Researcher: The target is an SRPBCC family protein from Microbacteriaceae, possibly one domain of it, and the binder is a 79-residue minibinder.

Target sequence: MIRSESSVEVPRSAEDVFAFLADGTNNVKWRSGVHAIRHVRGRGVGAEFEQLLTGPGGRTMRANYRVVTSKEPTLLEFEVTAGPARPRGSFTITTVSSASCRVLFKIELEPQGVMKFVRGMIEAQVAAEVAAIQNLPRAMRNA

Starting binder: DDYVYDDLEDVLDALLIAVDYMVEKGYSLEEIKDFLLFQLKKWPKFQKKKKGKKVDKKELKKAFKEAVKYAKKQLKKKQ

Predicted starting complex, target first:
């Protein structure tokens, strides 16, 4: 099991941050390498998004996902439903004050089939993807 | 019983990621072809059945042929 995580403090309420992350169309604002994303259907649990992002080796690939947990404002979980790797991810949001919170972004992935051959490359990619959460405060500034 | 693979695009993406890795690590074209052939024989065991989506054996072989063409192209870029 590949696991990586990163956290950041955001000078916005937990409710604001949850709403921002739950709207997956915002991913282009804070995740590096998102080429396109659209909201397909649903809100909360069952919400679906079609996403194209830059994967290992700079290759554009599908990373469509579905929300599997939506506990406003503290927990948002998703699973990737298209692409050569199918990770699960979570955002855990902890209130620091009335105007600030901490966001923990985790990704977990067990490579399957031919992807086992490139585990190290996938580990590096997953680490980079969670590290992008550091962009969240800037992406939400004046939003 | 027919073996259903998720999506041909996902198959190809997985193969091309592996090819990019092998080219970067200095594998020869012959080594890459041997790897791809081995994976083609094993691929049905790694698939999961998915509603309404199928990658048949003919399409799978086509994806592996495309992966070989891609490997040739990437190896020329490193020359």
């Amino acid at each position: 099991m590949i696991r990586s995580e990163s956290s950041v403090e955001v000078p916005r309420s937990a409710e604001d941050v949850f709403a921002f992350l739950a709207d997956g169309t915002n991913n282009v604002k804070w995740r590096s390498g998102v080429h396109a994303i659209r909201h397909v259907r649903g809100r909360g649990v069952g919400a679906e998004f079609e996403q194209l992002l830059t994967g290992p080796g700079g290759r554009t690939m599908r990373a469509n996902y579905r929300v599997v947990t939506s506990k406003e404002p503290t927990l948002l979980e998703f699973e990737v439903t298209a692409g050569p790797a199918r990770p699960r991810g979570s955002f855990t949001i902890t209130t620091v004050s009335s105007a600030s919170c901490r966001v923990l972004f985790k990704i977990e992935l067990e490579p399957q089939g031919v992807m086992k051959f490139v585990r190290g490359m996938i580990e590096a990619q997953v680490a980079a993807e969670v590290a992008a959460i550091q962009n969240l405060p800037r992406a939400m500034r004046n939003a | 019983d027919d073996y259903v693979y998720d999506d041909l695009e996902d198959v190809l993406d997985a193969l091309l990621i592996a090819v990019d890795y092998m080219v970067e690590k200095g594998y020869s074209l012959e080594e890459i072809k041997d790897f791809l052939l081995f994976q083609l024989k094993k691929w049905p065991k790694f698939q999961k059945k998915k509603k309404g989506k199928k990658v048949d054996k003919k399409e799978l072989k086509k994806a592996f042929k495309e992966a070989v063409k891609y490997a040739k192209k990437q190896l020329k870029k490193k020359q």

What is the site like?

Modeller: The target offers a hydrophobic helical patch, with Val114, Met115, Phe117, Val118 and Met121. Nearby strands and loops carry Pro56, Pro84 and the positively charged Arg59, Arg62 and Arg86. The binder's first helix spans both regions, helped by its N-terminal loop and second helix. All structures and effects here come from comparing predictions, and none is measured.

Researcher: Each mutant is compared with its parent, the best binder so far. What do p.Asp13Lys and p.Ala14Trp do in the first helix?

Modeller: The mutant ranks worse. Asp13 forms a salt bridge with target Arg59, whereas lysine hydrogen-bonds to the Thr60 backbone and lies against Met61. Trp14 extends alanine's contact with target Met115 to Met61, Pro84 and Ile122. However, binder Asp6 and Glu9 lose their salt bridges, so the added bulk may come at the expense of charge pairing.

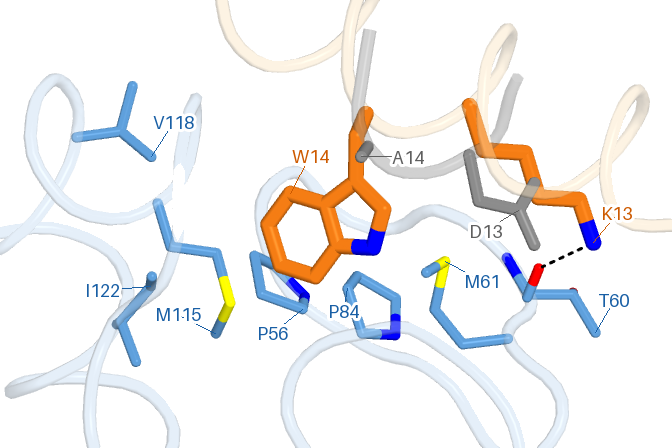
Substitutions p.Ala14Trp and p.Asp13Lys near target Thr60, Met61, Pro84 and Met115, with old side chains gray, new ones orange and target residues blue. Here and below, any dashes link polar atoms that lie close in one sampled model; the text goes by what most predictions agree on, which may be fewer bonds.

Researcher: What about p.Glu9Arg in the first helix and p.Gln39His in the second?

Modeller: The predicted effect is positive, and this becomes the parent. Charge doesn't explain it, since Arg9 replaces a salt bridge to target Arg62 with a contact between like charges. His39 rests on target Val114, as glutamine does. The binder's N-terminal loop may contribute, with Tyr3 now meeting target Gly113 and Val4 meeting Gln112, although Asp6 loses its bridge to Arg86.

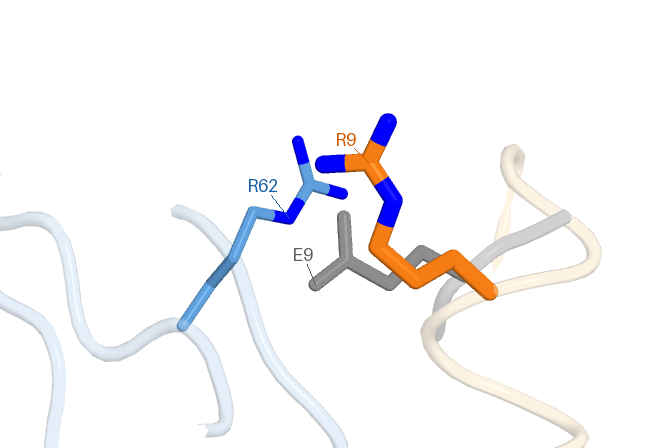
Substitution p.Glu9Arg beside target Arg62.

Researcher: And p.Leu16Ser and p.Ala18Val, with p.Glu66Leu and p.Tyr70Gln in the third helix?

Modeller: The ranking is essentially unchanged, so the parent stays. Ser16 keeps leucine's contact with target Arg59 but loses Pro56, while Val18 sits more firmly on Val114. Glu66's salt bridge to target Arg59 disappears, as do Tyr70's contacts with Pro56 and Gly57. Binder Asp20 pairs with that arginine instead, which may compensate.

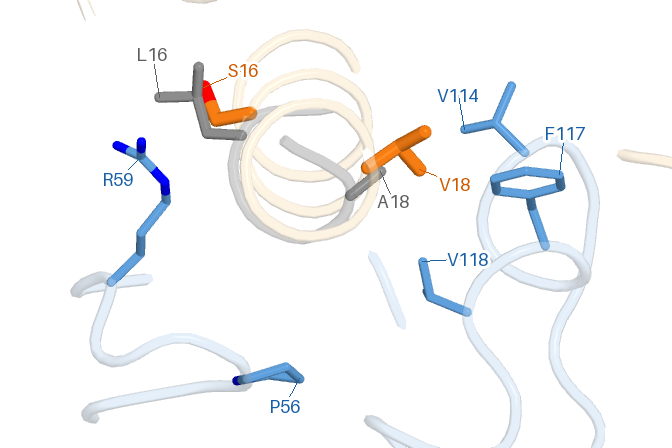
Substitutions p.Ala18Val and p.Leu16Ser with target Pro56, Arg59, Val114, Phe117 and Val118.

Researcher: How do p.Asp1Ser, p.Tyr5Glu, p.Val11Glu and p.Gln47Val fare?

Modeller: The combination is computed to be favorable and is carried forward. Ser1 makes fuller contact with target Lys116. Glu5 stays against target Pro84 without tyrosine's hydrogen bond to its backbone. Glu11 only grazes target Val114, and position 47 has no lasting contact either way. Binder Val4 gains a backbone hydrogen bond to target Arg86, suggesting a better seated loop, but no single substitution can be credited.

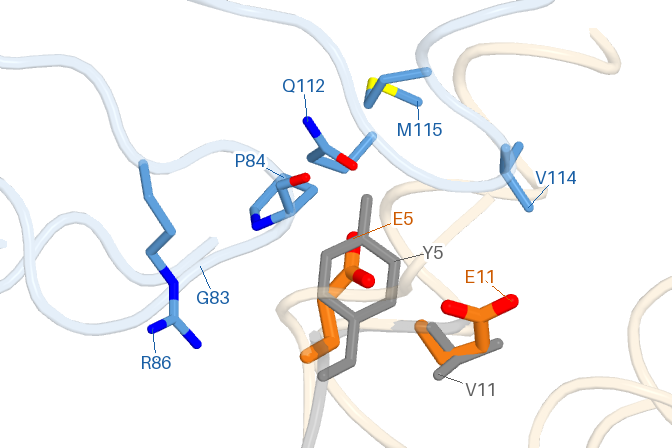
Substitutions p.Tyr5Glu and p.Val11Glu with target Pro84, Arg86 and Val114.

Researcher: What follows from p.Glu5Arg, p.Asp13Ser, p.Ala14Val and p.Phe35Trp?

Modeller: This ranks far worse, with no reliable placement on the target. Asp13's bridge to target Arg59 cannot form with serine, and Arg5 adds positive charge near a basic surface. Larger residues at 14 and 35 might also crowd target Val114, which both touch in the parent.

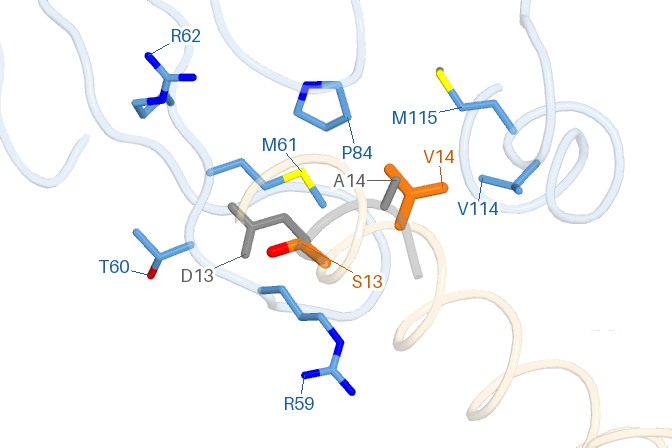
Substitutions p.Ala14Val and p.Asp13Ser with target Arg59, Met61 and Val114.

Researcher: Suppose the binder has p.Asp2Phe, p.Asp7Tyr, p.Leu16Phe and p.Asp20Met.

Modeller: The predicted effect is strongly negative. Phe16 keeps leucine's partners, target Pro56 and Arg59, and Met20 reaches Pro56 and Met121. But position 2 loses its backbone hydrogen bond to target Gly113, and position 7 its salt bridge to Arg62, though binder Asp6 takes that over. The loop contacts of binder Ser1, Tyr3 and Val4 also go, which probably outweighs the added packing.

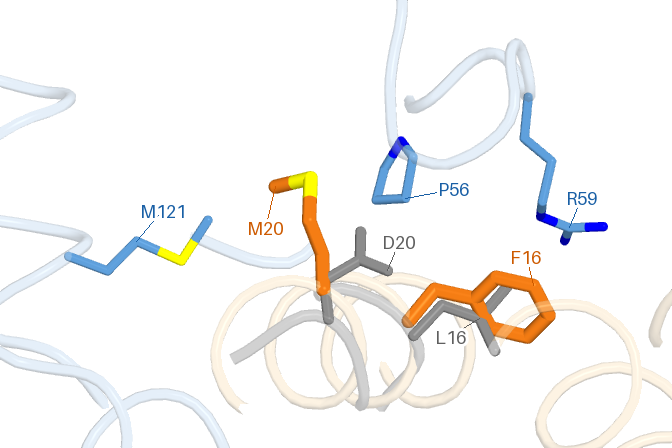
Substitutions p.Leu16Phe and p.Asp20Met with target Pro56, Arg59 and Met121.

Researcher: What about p.Tyr21Phe in the first helix with p.Trp43Leu in the second?

Modeller: That pair is computed to be unfavorable. Phe21 covers target Phe117, Val118 and Met121 just as tyrosine does, and neither residue at 43 holds a target contact. The same loop contacts are lost. Removing tryptophan might alter the binder's own packing, but the local contacts don't explain the result.

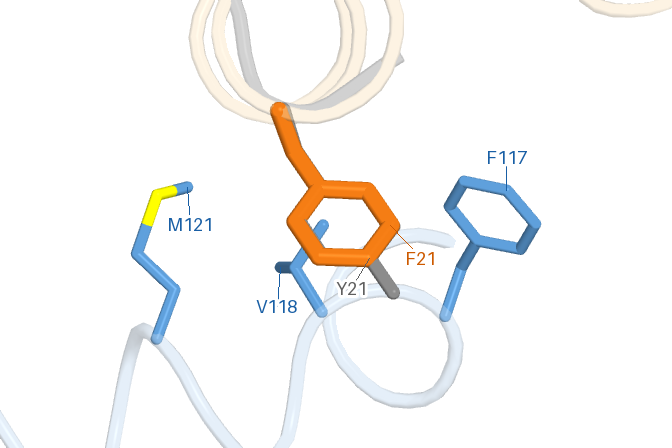
Substitution p.Tyr21Phe with target Phe117, Val118 and Met121.

Researcher: And p.Asp10Glu, p.Glu11Asp, p.Tyr21Leu and p.Glu24Asn?

Modeller: The mutant ranks much worse, and its binding position is uncertain. In the parent, Asp10 bridges to target Arg62 and hydrogen-bonds to the Gly83 backbone, an arrangement that a longer acid might not fit. Leucine also removes the ring from the hydrophobic patch. Positions 11 and 24 have little or no target contact to lose.

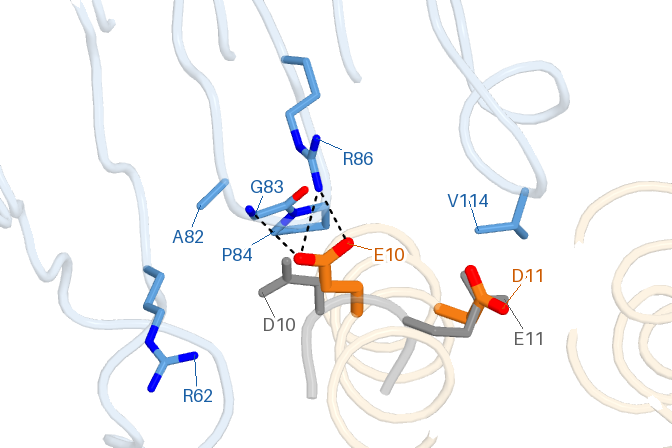
Substitutions p.Asp10Glu and p.Glu11Asp with target Arg62, Gly83, Arg86 and Val114.

Researcher: What if p.Tyr21Leu comes with p.Glu5Phe?

Modeller: The computed effect is highly unfavorable. Phe5 leaves target Pro84, and Leu21 keeps Val118 and Met121 but exchanges Phe117 for Pro56. The binder shifts and loses loop contacts. An aromatic ring at 21 may help hold it against target Phe117, though the change at 5 could also be responsible.

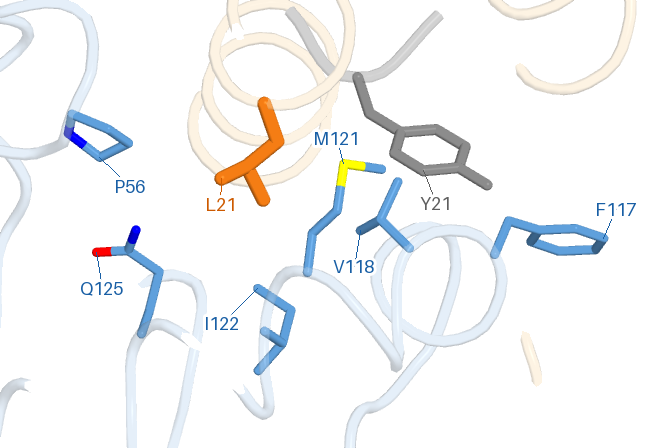
Substitution p.Tyr21Leu with target Pro56, Phe117, Val118 and Met121.

Researcher: How does p.Arg9Glu do with p.His39Trp?

Modeller: It ranks far worse. In this parent, Arg9 hydrogen-bonds to the backbone of target Thr60. Glutamate cannot donate that bond and only brushes target Arg59. Trp39 keeps histidine's contact with target Val114, while the binder's N-terminal loop again loses contacts.

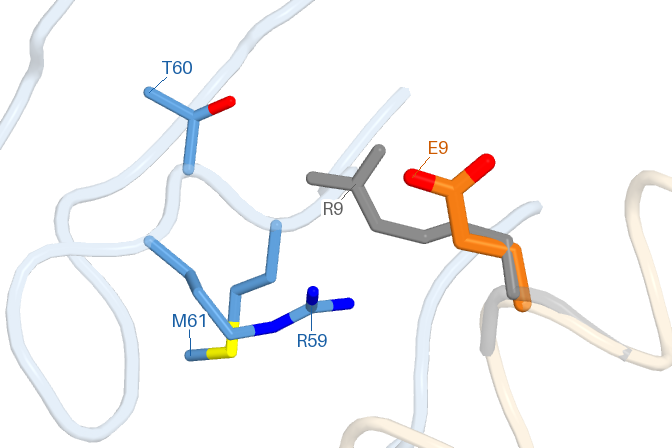
Substitution p.Arg9Glu with target Arg59, Thr60 and Met61.

Researcher: And p.Arg9Glu with p.Leu12Lys?

Modeller: Here too the predicted effect is strongly negative. The bond to target Thr60 goes, and Glu9 hardly reaches Arg62. Lys12 loses leucine's faint contact with target Arg59, the binder moves, and the loop loosens. An acid at 9 seems to gain little from the nearby arginines.

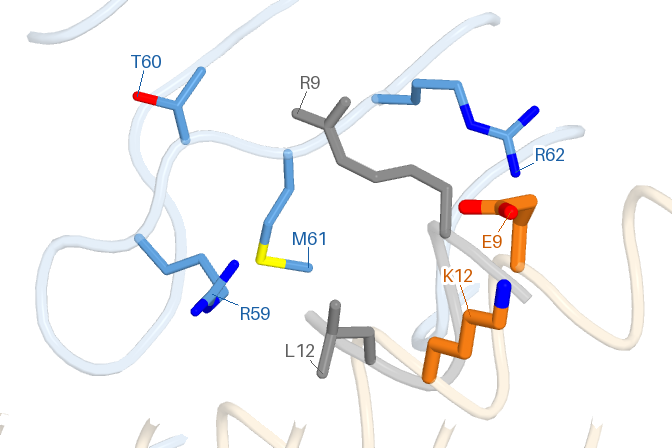
Substitutions p.Arg9Glu and p.Leu12Lys with target Arg59, Thr60 and Arg62.

Researcher: What happens with p.Asp7Ile and p.Arg9Phe?

Modeller: They are computed to be very unfavorable. Neither hydrophobic residue stays in contact with the target, so Asp7's bridge to target Arg62 and Arg9's bond to Thr60 both vanish. Binder Asp6 pairs with that arginine, apparently without making up for these losses and those in the loop.

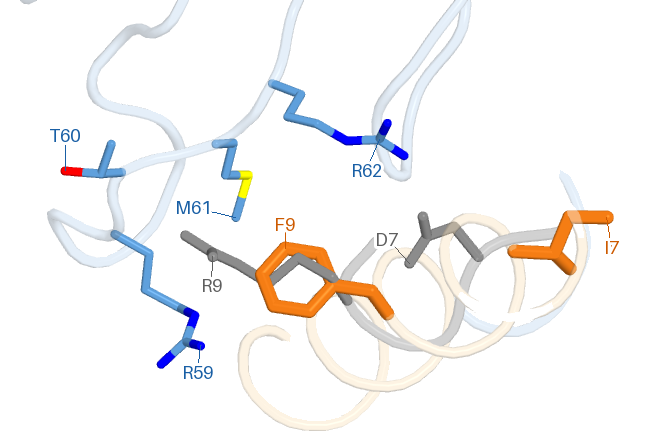
Substitutions p.Arg9Phe and p.Asp7Ile with target Arg59, Thr60 and Arg62.

Researcher: And p.Arg9Ile with p.Glu66Met?

Modeller: The mutant ranks far below the parent. Both positions disengage, losing the bond to target Thr60 and the bridge to Arg59, and binder Ser1 and Val4 lose contacts too. An earlier mutant loses Glu66 with no net effect, so position 9 is the likelier cause. Arginine's reach and hydrogen bonding may suit this spot.

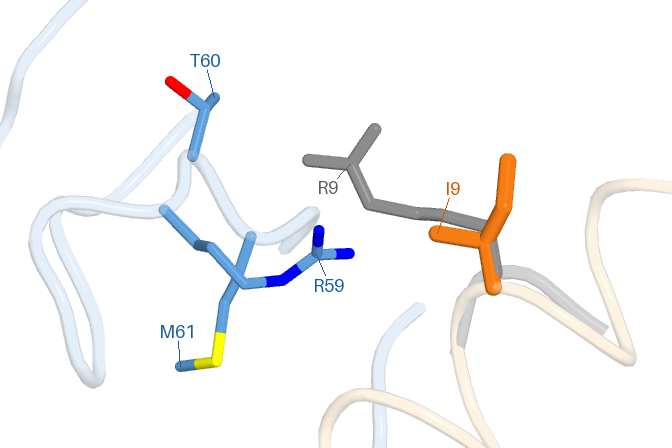
Substitution p.Arg9Ile with target Arg59, Thr60 and Met61.

Researcher: What about p.Asp13Met, p.Asp20Glu, p.Tyr21Glu and p.Tyr27His?

Modeller: The predicted effect is sharply negative, and no trustworthy arrangement emerges. Methionine cannot replace Asp13's bridge to target Arg59, and Glu21 would put charge on the hydrophobic patch. Tyr27's contact with target Phe117 is also at stake, while Asp20 has only a slight touch on Pro56 to lose.

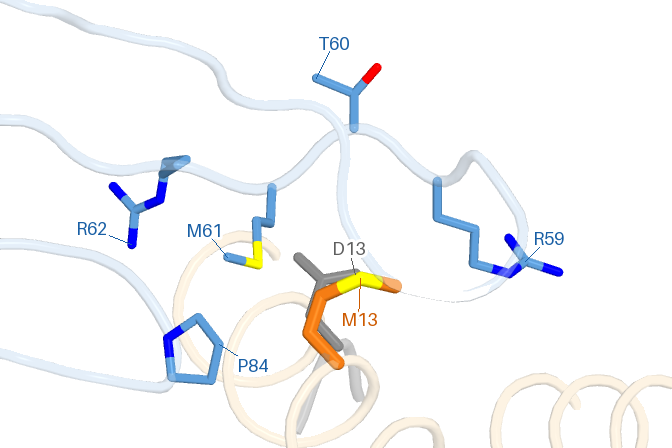
Substitution p.Asp13Met with target Arg59, Met61 and Pro84.

Researcher: How does p.Tyr21Phe fare with p.Lys53Ile?

Modeller: This ranks better and becomes the parent. Phe21 retains target Phe117, Val118 and Met121, so the hydroxyl appears dispensable. Loop position 53 has no persistent target contact before or after. Binder Ser1 leaves target Lys116, but Tyr3 and Val4 hold. The contacts don't explain the gain, and since p.Tyr21Phe ranks worse alongside p.Trp43Leu, the accompanying substitution seems to matter.

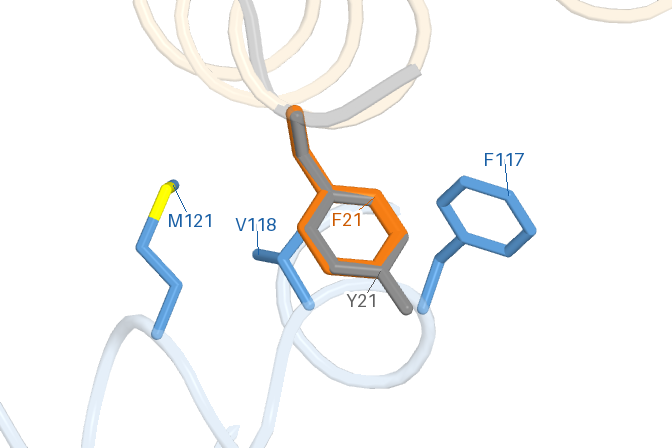
Substitution p.Tyr21Phe with target Phe117, Val118 and Met121.

Researcher: And p.Glu30Lys in the second helix with p.Lys65Asn in the third?

Modeller: The predicted effect is neutral, and the parent is kept. Neither position engages the target in either form, which fits the lack of change.

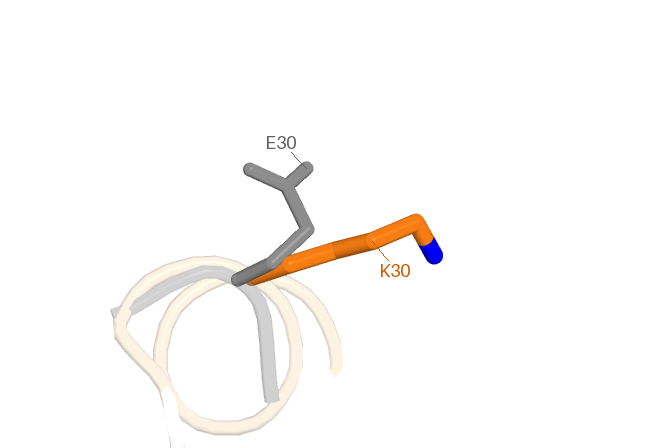
Substitution p.Glu30Lys, with no target residue close enough to be drawn.

Researcher: Which design is best overall?

Modeller: The one carrying p.Asp1Ser, p.Tyr5Glu, p.Glu9Arg, p.Val11Glu, p.Tyr21Phe, p.Gln39His, p.Gln47Val and p.Lys53Ile. It ranks far better than the start, with a confidently predicted interface.

Final binder: SDYVEDDLRDELDALLIAVDFMVEKGYSLEEIKDFLLFHLKKWPKFVKKKKGIKVDKKELKKAFKEAVKYAKKQLKKKQ

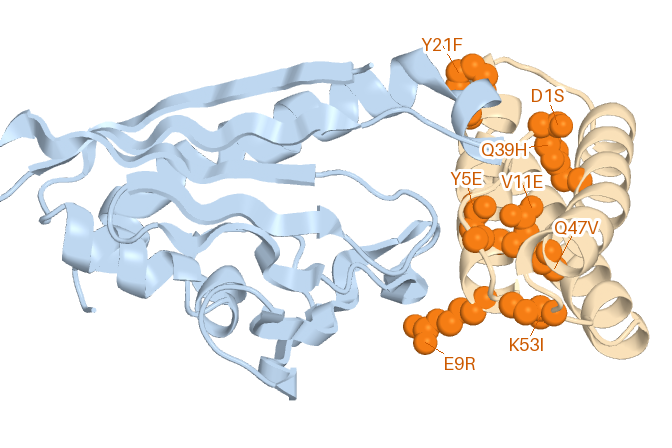
The final complex, with the target pale blue, the binder pale orange and side chains that differ from the start as orange spheres.

Researcher: What does this target want from a binder?

Modeller: The predictions favor acids facing its arginines: binder Asp7 with target Arg62, Asp10 with Arg62 and Arg86, and Asp13 with Arg59. Position 9 is the exception, where they favor arginine, which lies against target Arg62 in the final model.

On the hydrophobic patch they favor an aromatic ring at binder position 21, supported by Ile17, Met22, Tyr27, Phe35 and His39, with a small Ala14. They also favor a closely seated N-terminal loop, with backbone hydrogen bonds from binder Asp2 to target Gly113 and Val4 to Arg86, and Glu5 against target Pro84.

They disfavor replacing those aspartates, enlarging Ala14, putting an acid or hydrophobic residue at 9, or removing the ring at 21. Because the substitutions come in groups, each preference is an inference, but the recurring pattern is that extra hydrophobic contact does not make up for an unseated loop.